Target: ATP synthase subunit delta

Target sequence: MALSREEVAARYGTALFGYAQDNKVLDTVYDEMMALKKAAIANPKFISVLSDPILSSKDKKSILTAVEKDFSDEVQGFLNLLLEYNRFADLIDIIDQFSLLYDNENKIASGTATTAVKLDDDQLERLSESFAKKYDLNAVRLENKVDPSILGGVILQVKDRVIDGSVKNKLKKIRAQIIDEN

Starting minibinder sequence: NEDEDDDPTEAEYAAMTPEERKAAEKRQIEQTKRDIQAQRLVKNGSGGEEGVRRRRERKARNAAKEAQ

This is the structural model for those sequences.
């Protein structure tokens, strides 16, 4: 089959999402997938060893069995399937597709908050909660980016929404209005 | 049944309308969900051998189709 890597990741990510939803373990599987992604990024040999065509299936299964103990039965089934179909090279893409579906189902959005100075955790949390409430979302995950050139205020970008509440933009609009009036 | 479980070949997929492709993708997703469950059942000793056997047969048929 000549499916793209994106199509393969979508197939397995959507299947995992639907499976976890049907078994009422969606939150558990989500937490486990985030933990697995973090571990795979921190130790890239995990994916490369399980994807290695030279290593025997018996050896790969022994490695995977040792890792699986920390995960739910549902995730163990999923990981065993990935090994059987030699899909561990796609693991991170599959998790990312699963996470997109999870976030959409749970009204969770991600975005950036650009500010002139770094926000502390409390400030960022309050901003996230305010945006979530305004747009009827359950949560918003904001990454704080610092750009002193905006002078003050906040530029929020969440999905397809951009709200530019920067001091720089307000001054730009005031200057433009003065020029037009004169 | 077994024809519904098989993955389309590249030629079959290219001949599909957008609606047919969407239906095939939905069937593939449902088959993958069943495959996850079969792996879980075998591991736990709760059955699943029939699902594993059907999966192996489907995998062999798909491989034979791609070799043509």
């Amino acid at each position: 089959m000549a499916l793209s890597r994106e199509e393969v990741a979508a197939r397995y990510g959507t299947a995992l999402f639907g499976y976890a939803q049907d078994n009422k373990v969606l939150d558990t599987v989500y937490d486990e997938m985030m933990a697995l992604k973090k571990a795979a990024i921190a130790n890239p040999k995990f994916i490369s060893v399980l994807s290695d065509p030279i290593l025997s299936s018996k050896d790969k299964k022994s490695i995977l069995t040792a890792v699986e103990k920390d995960f739910s039965d549902e995730v163990q089934g999923f990981l065993n399937l990935l090994l059987e179909y030699n899909r561990f090279a796609d693991l991170i893409d599959i998790i990312d597709q699963f996470s997109l579906l999870y976030d959409n189902e749970n009204k969770i959005a991600s975005g950036t908050a650009t500010t002139a100075v770094k926000l502390d955790d409390d400030q960022l949390e309050r901003l996230s909660e305010s945006f979530a409430k305004k747009y009827d979302l359950n949560a918003v995950r904001l990454e704080n980016k610092v750009d002193p050139s905006i002078l003050g205020g906040v530029i929020l970008q969440v999905k397809d929404r951009v709200i530019d509440g920067s001091v720089k933009n307000k001054l730009k609009k005031i200057r433009a209005q003065i020029i037009d009036e004169n | 049944n077994e024809d519904e479980d098989d993955d389309p070949t590249e030629a079959e997929y290219a001949a599909m309308t957008p609606e047919e492709r969407k239906a095939a993708e939905k069937r593939q997703i449902e088959q993958t969900k069943r495959d996850i469950q079969a792996q879980r059942l075998v591991k736990n000793g709760s059955g699943g051998e029939e699902g594993v056997r059907r999966r192996r047969e489907r995998k062999a048929r798909n491989a034979a189709k791609e070799a043509q």

Every structure and binding outcome described here comes from computation rather than measurement.

## Trial 1: R40D

Binder R40, in helix 2, hydrogen bonds to target Y19 and N23, lies against D73 and forms a salt bridge with E74. Compared with the starting design, aspartate here is predicted to be very damaging. D40 still bonds to target Y19 but brings a negative charge near D73 and E74. The binder shifts, and its Q37, R55 and K59 lose contacts. Such a short side chain may be unable to accommodate the nearby acids without moving the helix.

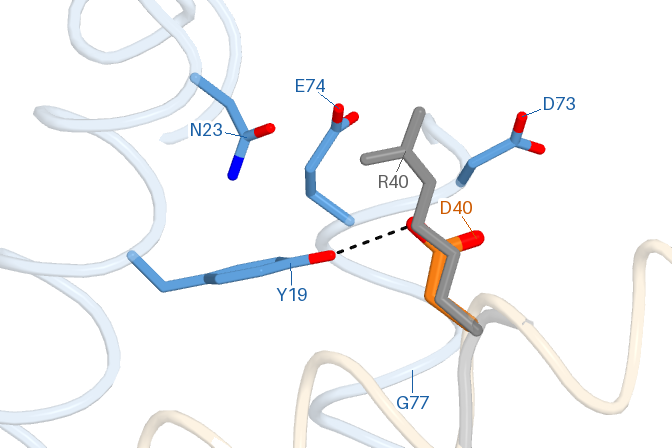
R40D beside target Y19, N23, D73 and E74, with the old side chain gray, the new one orange and target residues blue. The close-ups each come from a single predicted structure, whose polar contacts are dashed; a bond that most other predictions lack is treated as absent in the text.

## Trial 2: K33N

In helix 2, binder K33 stretches across target A15, G18 and Y19 to a salt bridge with D22. Asparagine is expected to hurt. N33 touches target Y19 and hydrogen bonds to D22, but no longer reaches A15 or G18. Lysine probably suits this spot because it supplies both a long nonpolar stem and a charged tip.

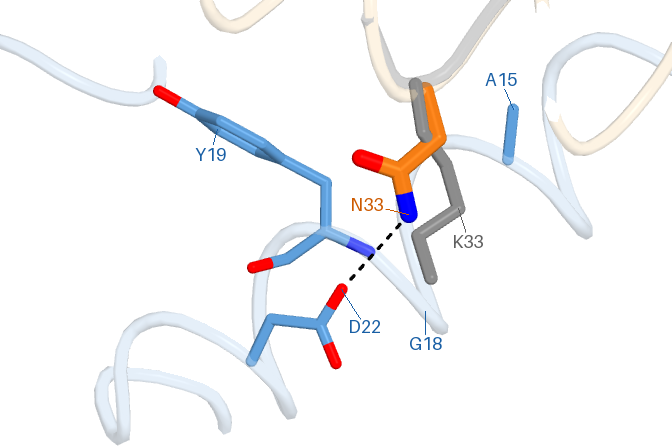
K33N with target A15, G18, Y19 and D22.

## Trial 3: D5V and E10T

Neither binder D5, in a loop, nor E10, in helix 1, has a lasting contact with the target. Replacing them with valine and threonine is predicted to be advantageous, and both are carried forward in the best design so far. V5 remains unengaged, while T10 hydrogen bonds to the backbone of target A2. That bond may contribute, as may the removal of negative charge, but the trial does not separate the replacements.

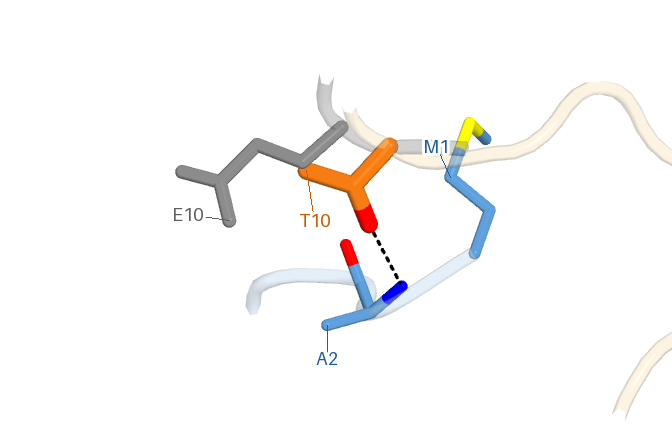
E10T with target M1 and A2.

## Trial 4: K59L

Binder K59, in helix 3, hydrogen bonds to the backbone of target E84 and rests on Y85. The predicted effect of leucine is negative. L59 still meets target Y85, but its side chain cannot donate a hydrogen bond, a likely cost. Elsewhere, binder D35 gains a bond to target Y85, and binder T10 loses its bond to target A2.

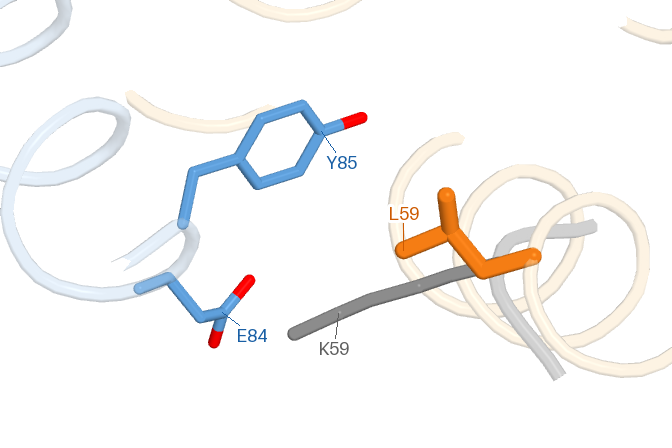
K59L with target E84 and Y85.

## Trial 5: Q39L

From helix 2, binder Q39 contacts target G77 and L81 and hydrogen bonds to E84. Leucine in its place is expected to hurt. L39 sits against target N80 and L81 and bonds to N80 through its backbone. Binder E25 gains a salt bridge with target R11, but binder T10, T32 and K43 lose polar contacts. The cost may come from this wider rearrangement as much as from the local change.

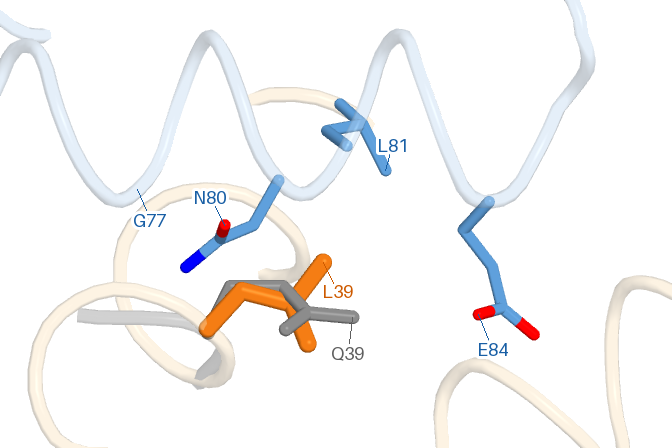
Q39L among target G77, N80, L81 and E84.

## Trial 6: R55K

Binder R55, in helix 3, lies along target L81, E84 and Y85 and makes a salt bridge with E84. Exchanging it for lysine is predicted to be damaging. K55 keeps the same neighbors and the salt bridge, so the contacts do not explain the result.

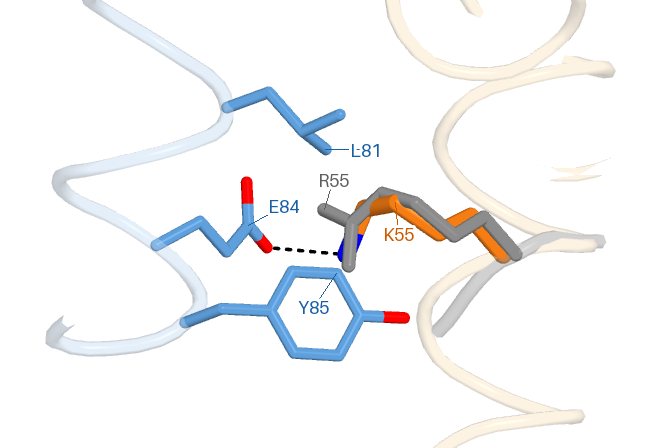
R55K with target L81, E84 and Y85.

## Trial 7: E66L

Near the end of helix 3, binder E66 only grazes target M1. Leucine here has a negative predicted effect. L66 makes no persistent contact, and the binder's T10, I36 and K59 lose their respective contacts with target A2, A15 and Y85. The harm may therefore be indirect, through small changes in how the binder sits.

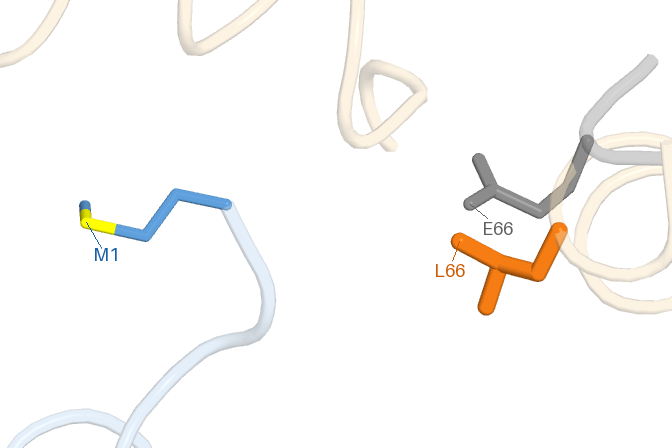
E66L with target M1.

## Trial 8: Q28Y and Q37R

Both replacements are in helix 2, where binder Q28 leans on target R11, and binder Q37 touches and hydrogen bonds to target Y19. Together they are expected to hurt. Each new side chain keeps its neighbor, but R37 lacks the hydrogen bond. Binder P8 and Y13 pick up contacts with target M1 and E7, respectively. The missing bond is a possible cause, though either replacement could be responsible.

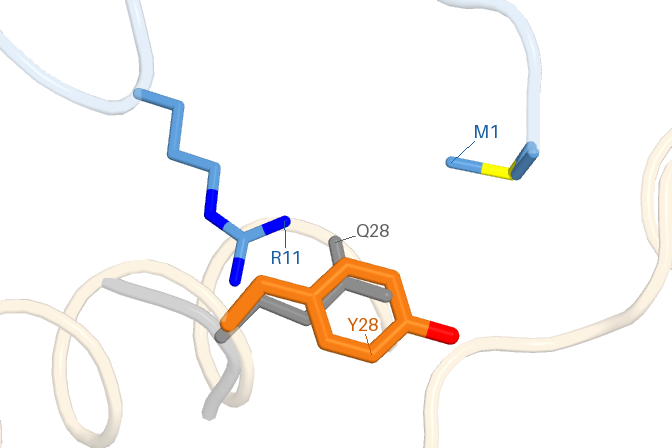
Q28Y with target M1 and R11.

## Trial 9: K33H and E66R

Binder K33 spans target A15, G18 and Y19 and pairs with D22, while binder E66 brushes target M1. Introducing histidine and arginine has a strongly negative predicted effect. H33 contacts target Y19 and D22, with a hydrogen bond in place of the salt bridge, and R66 stays at the fringe. Binder T10, Q37 and Q39 also lose contacts. The resemblance to K33N suggests that losing lysine's reach and charge matters, but E66R may share the blame.

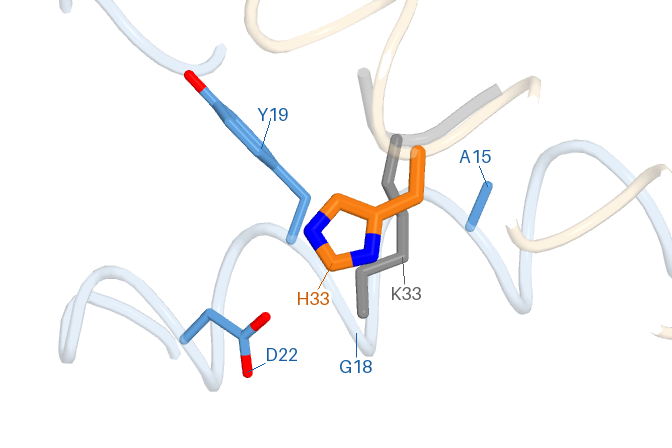
K33H with target A15, G18, Y19 and D22.

## Trial 10: I29M and K59V

Binder I29, in helix 2, covers target T14 and A15, and binder K59 engages the target's E84 backbone and Y85. The combined replacement is predicted to be damaging. M29 covers the same residues, whereas V59 loses the backbone bond and hardly reaches Y85. Among other changes, binder T10 releases target A2. The parallel with K59L points toward position 59, leaving the effect of I29M unknown.

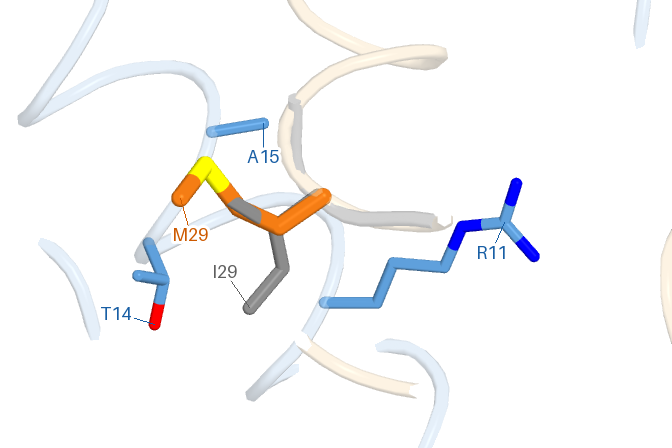
I29M beside target R11, T14 and A15.

## Trial 11: R56L

Binder R56, in helix 3, forms a salt bridge with target E84. Leucine is expected to hurt a great deal. L56 has no stable partner, and the binder moves: its T10 switches from target A2 to M1, and its I36 and R55 lose touch with target A15 and L81. The salt bridge probably helps hold helix 3 in position.

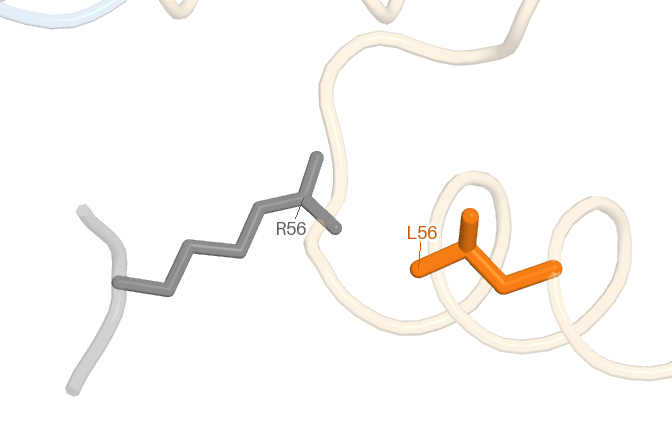
R56L, with the old binder laid onto the new pose and no target residue near enough to draw.

## Trial 12: R40K

This trial puts lysine at binder R40, which bonds to target Y19 and N23 and lies against the acidic D73 and E74. The replacement is predicted to be tolerated, with essentially no change, and is not carried forward. K40 keeps both acidic neighbors and the E74 salt bridge but drops the hydrogen bonds to Y19 and N23. Those bonds appear dispensable when lysine fills the position.

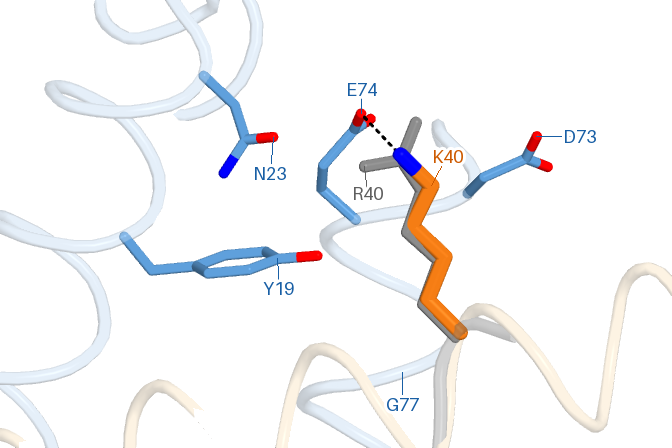
R40K with target Y19, N23, D73 and E74.

## Trial 13: T10L

Binder T10 hydrogen bonds from helix 1 to the backbone of target A2. With leucine, the predicted effect is negative. L10 rests on target M1 instead, and binder Q28 gains a hydrogen bond to target R11. A small polar side chain seems to suit the exposed backbone at the target's N terminus better than a larger nonpolar one.

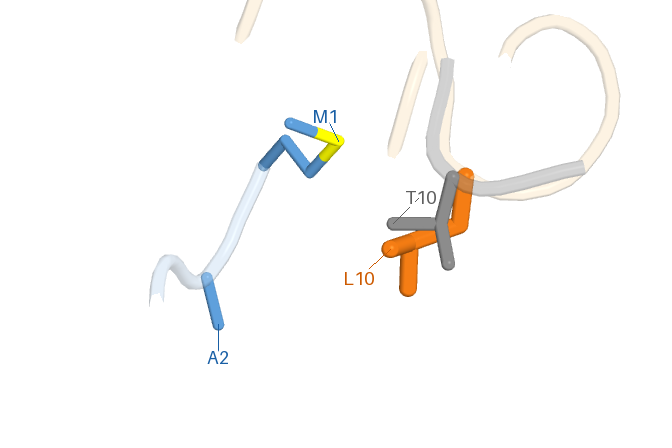
T10L with target M1 and A2.

## Trial 14: R55M

Binder R55 contacts target L81 and Y85 and pairs its charge with E84. Methionine is expected to help, and it joins D5V and E10T in the best design so far. M55 lies against target E84 and Y85 without a salt bridge, while binder R56 now fits more closely against E84. One reading is that R56 already supplies the charge E84 needs, leaving position 55 better served by a flexible nonpolar chain than by arginine or lysine.

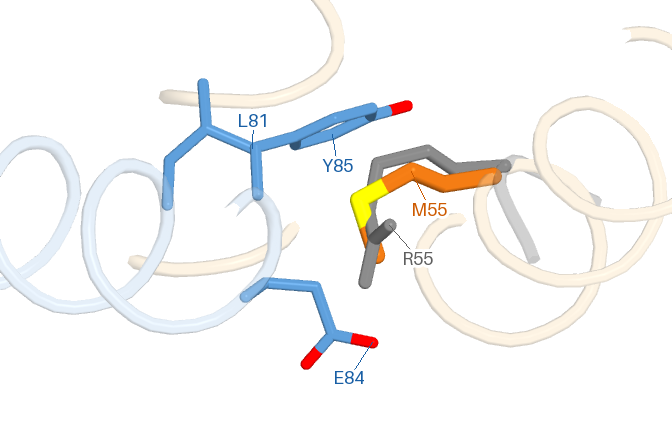
R55M with target L81, E84 and Y85.

## Trial 15: R40E

Binder R40 still bonds to target Y19 and N23, touches D73 and makes a salt bridge with E74. Glutamate is predicted to be roughly neutral, and arginine stays. E40 hydrogen bonds to target Y19 and contacts D73 and E74 despite their like charge, while binder Q37 loses its bond to Y19. Charge alone is thus unlikely to explain R40D. Glutamate's extra length may let it fit, although the two trials also start from different designs.

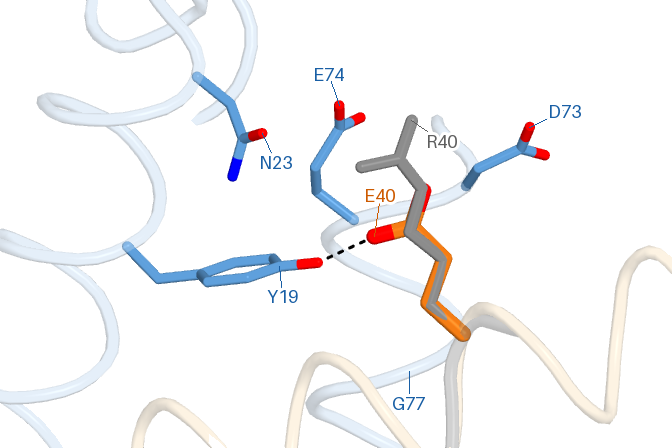
R40E with target Y19, N23, D73 and E74.

## Trial 16: K43H

In helix 2, binder K43 forms a salt bridge with target E68 and touches Q76. Histidine is expected to make little difference, and the best design so far keeps lysine. H43 stays against target Q76 and hydrogen bonds to E68, Q76 and N80. These bonds plausibly offset the lost salt bridge.

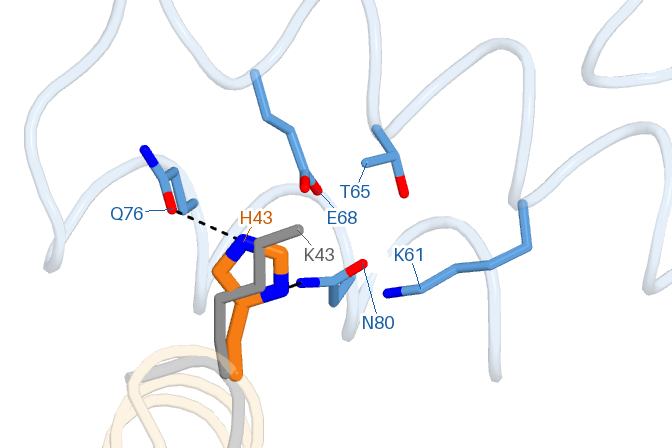
K43H among target K61, T65, E68, Q76 and N80.

## Trial 17: K59R and E66R

Binder K59 bonds to the target's E84 backbone and meets Y85, while binder E66 skims target M1 and A2. Arginine at both positions is predicted to be damaging. Each keeps its predecessor's contacts, so the local interactions offer no explanation. Binder I36 gains contact with target G77, and binder T10 loses its bond to target A2. That loss may matter, but it cannot be assigned to either replacement.

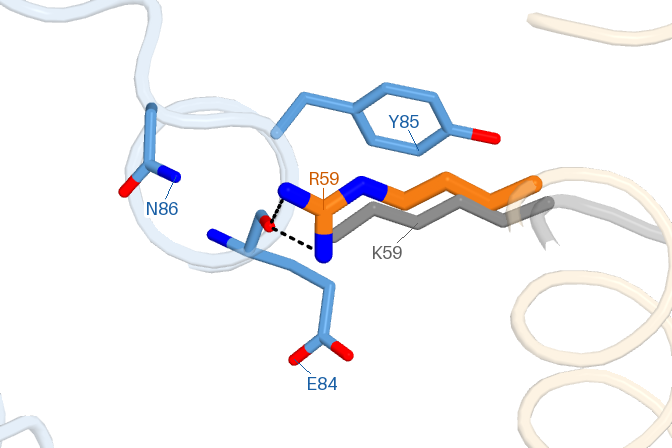
K59R with target E84, Y85 and N86.

## Trial 18: I36E

Binder I36, in helix 2, nestles among target A15, Y19 and F78. Glutamate here is expected to hurt severely. The prediction no longer places the binder reliably, so no new contacts can be described. The likely problem is the cost of taking a charged group out of water and setting it against a largely nonpolar patch.

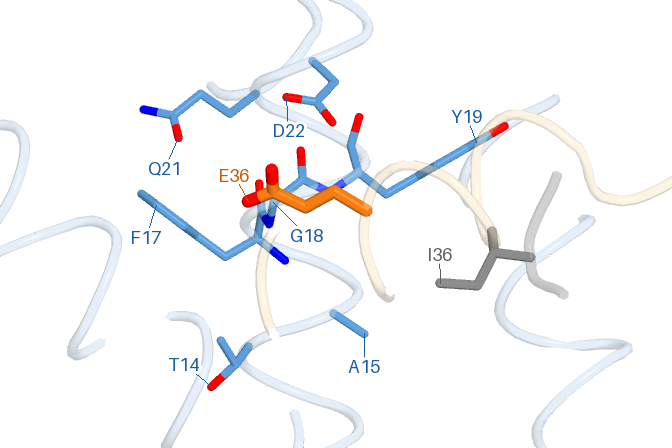
I36E laid onto the earlier design's pose, with target residues including A15, G18, Y19 and D22.

## The resulting design

The best design overall comes from trial 14 and carries D5V, E10T and R55M. Together these are predicted to be highly advantageous relative to the start, and the interface is modelled with confidence.

Final sequence: NEDEVDDPTTAEYAAMTPEERKAAEKRQIEQTKRDIQAQRLVKNGSGGEEGVRRMRERKARNAAKEAQ

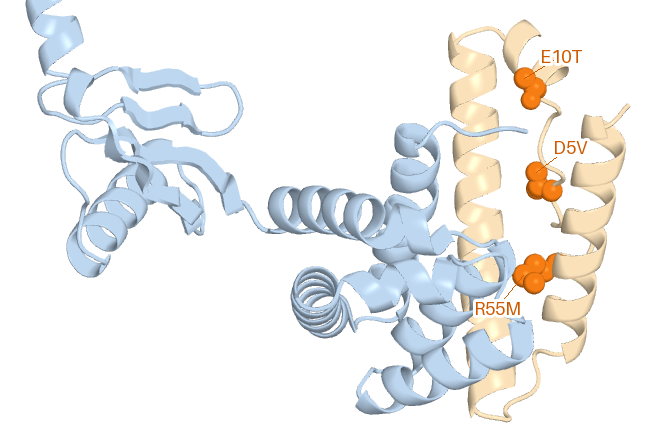
The whole final complex, with the target pale blue, the binder pale orange and side chains that differ from the start as orange spheres.

## What this target wants from a binder

The predictions favor a helix, here the binder's helix 2, laid across target A15, Y19, F78 and L81, with nonpolar contacts in the middle and polar ones around them. Binder I29, T32 and I36 supply the central contacts, and position 36 is best kept hydrophobic. At binder position 33, lysine is favored, probably because it both covers the surface and reaches target D22. Binder position 40 seems to need length more than a particular charge, accepting arginine, lysine or glutamate, and position 43 accepts lysine or histidine. Glutamine is preferred to leucine at binder position 39.

Around target E84 and Y85, the predictions favor a division of labor in the binder's helix 3: methionine at 55 for nonpolar contact, arginine at 56 for the salt bridge and lysine at 59 for the backbone hydrogen bond. Near the target's N terminus, they favor threonine at binder position 10, whose bond to target A2 disappears in many of the poorer variants, and keeping glutamate at binder position 66.

The binder replacements that the predictions disfavor most are glutamate at 36, aspartate at 40, leucine at 56 and the combination of K33H with E66R. They also argue against asparagine at 33, lysine at 55 and leucine in place of the polar side chains at 10, 39, 59 or 66.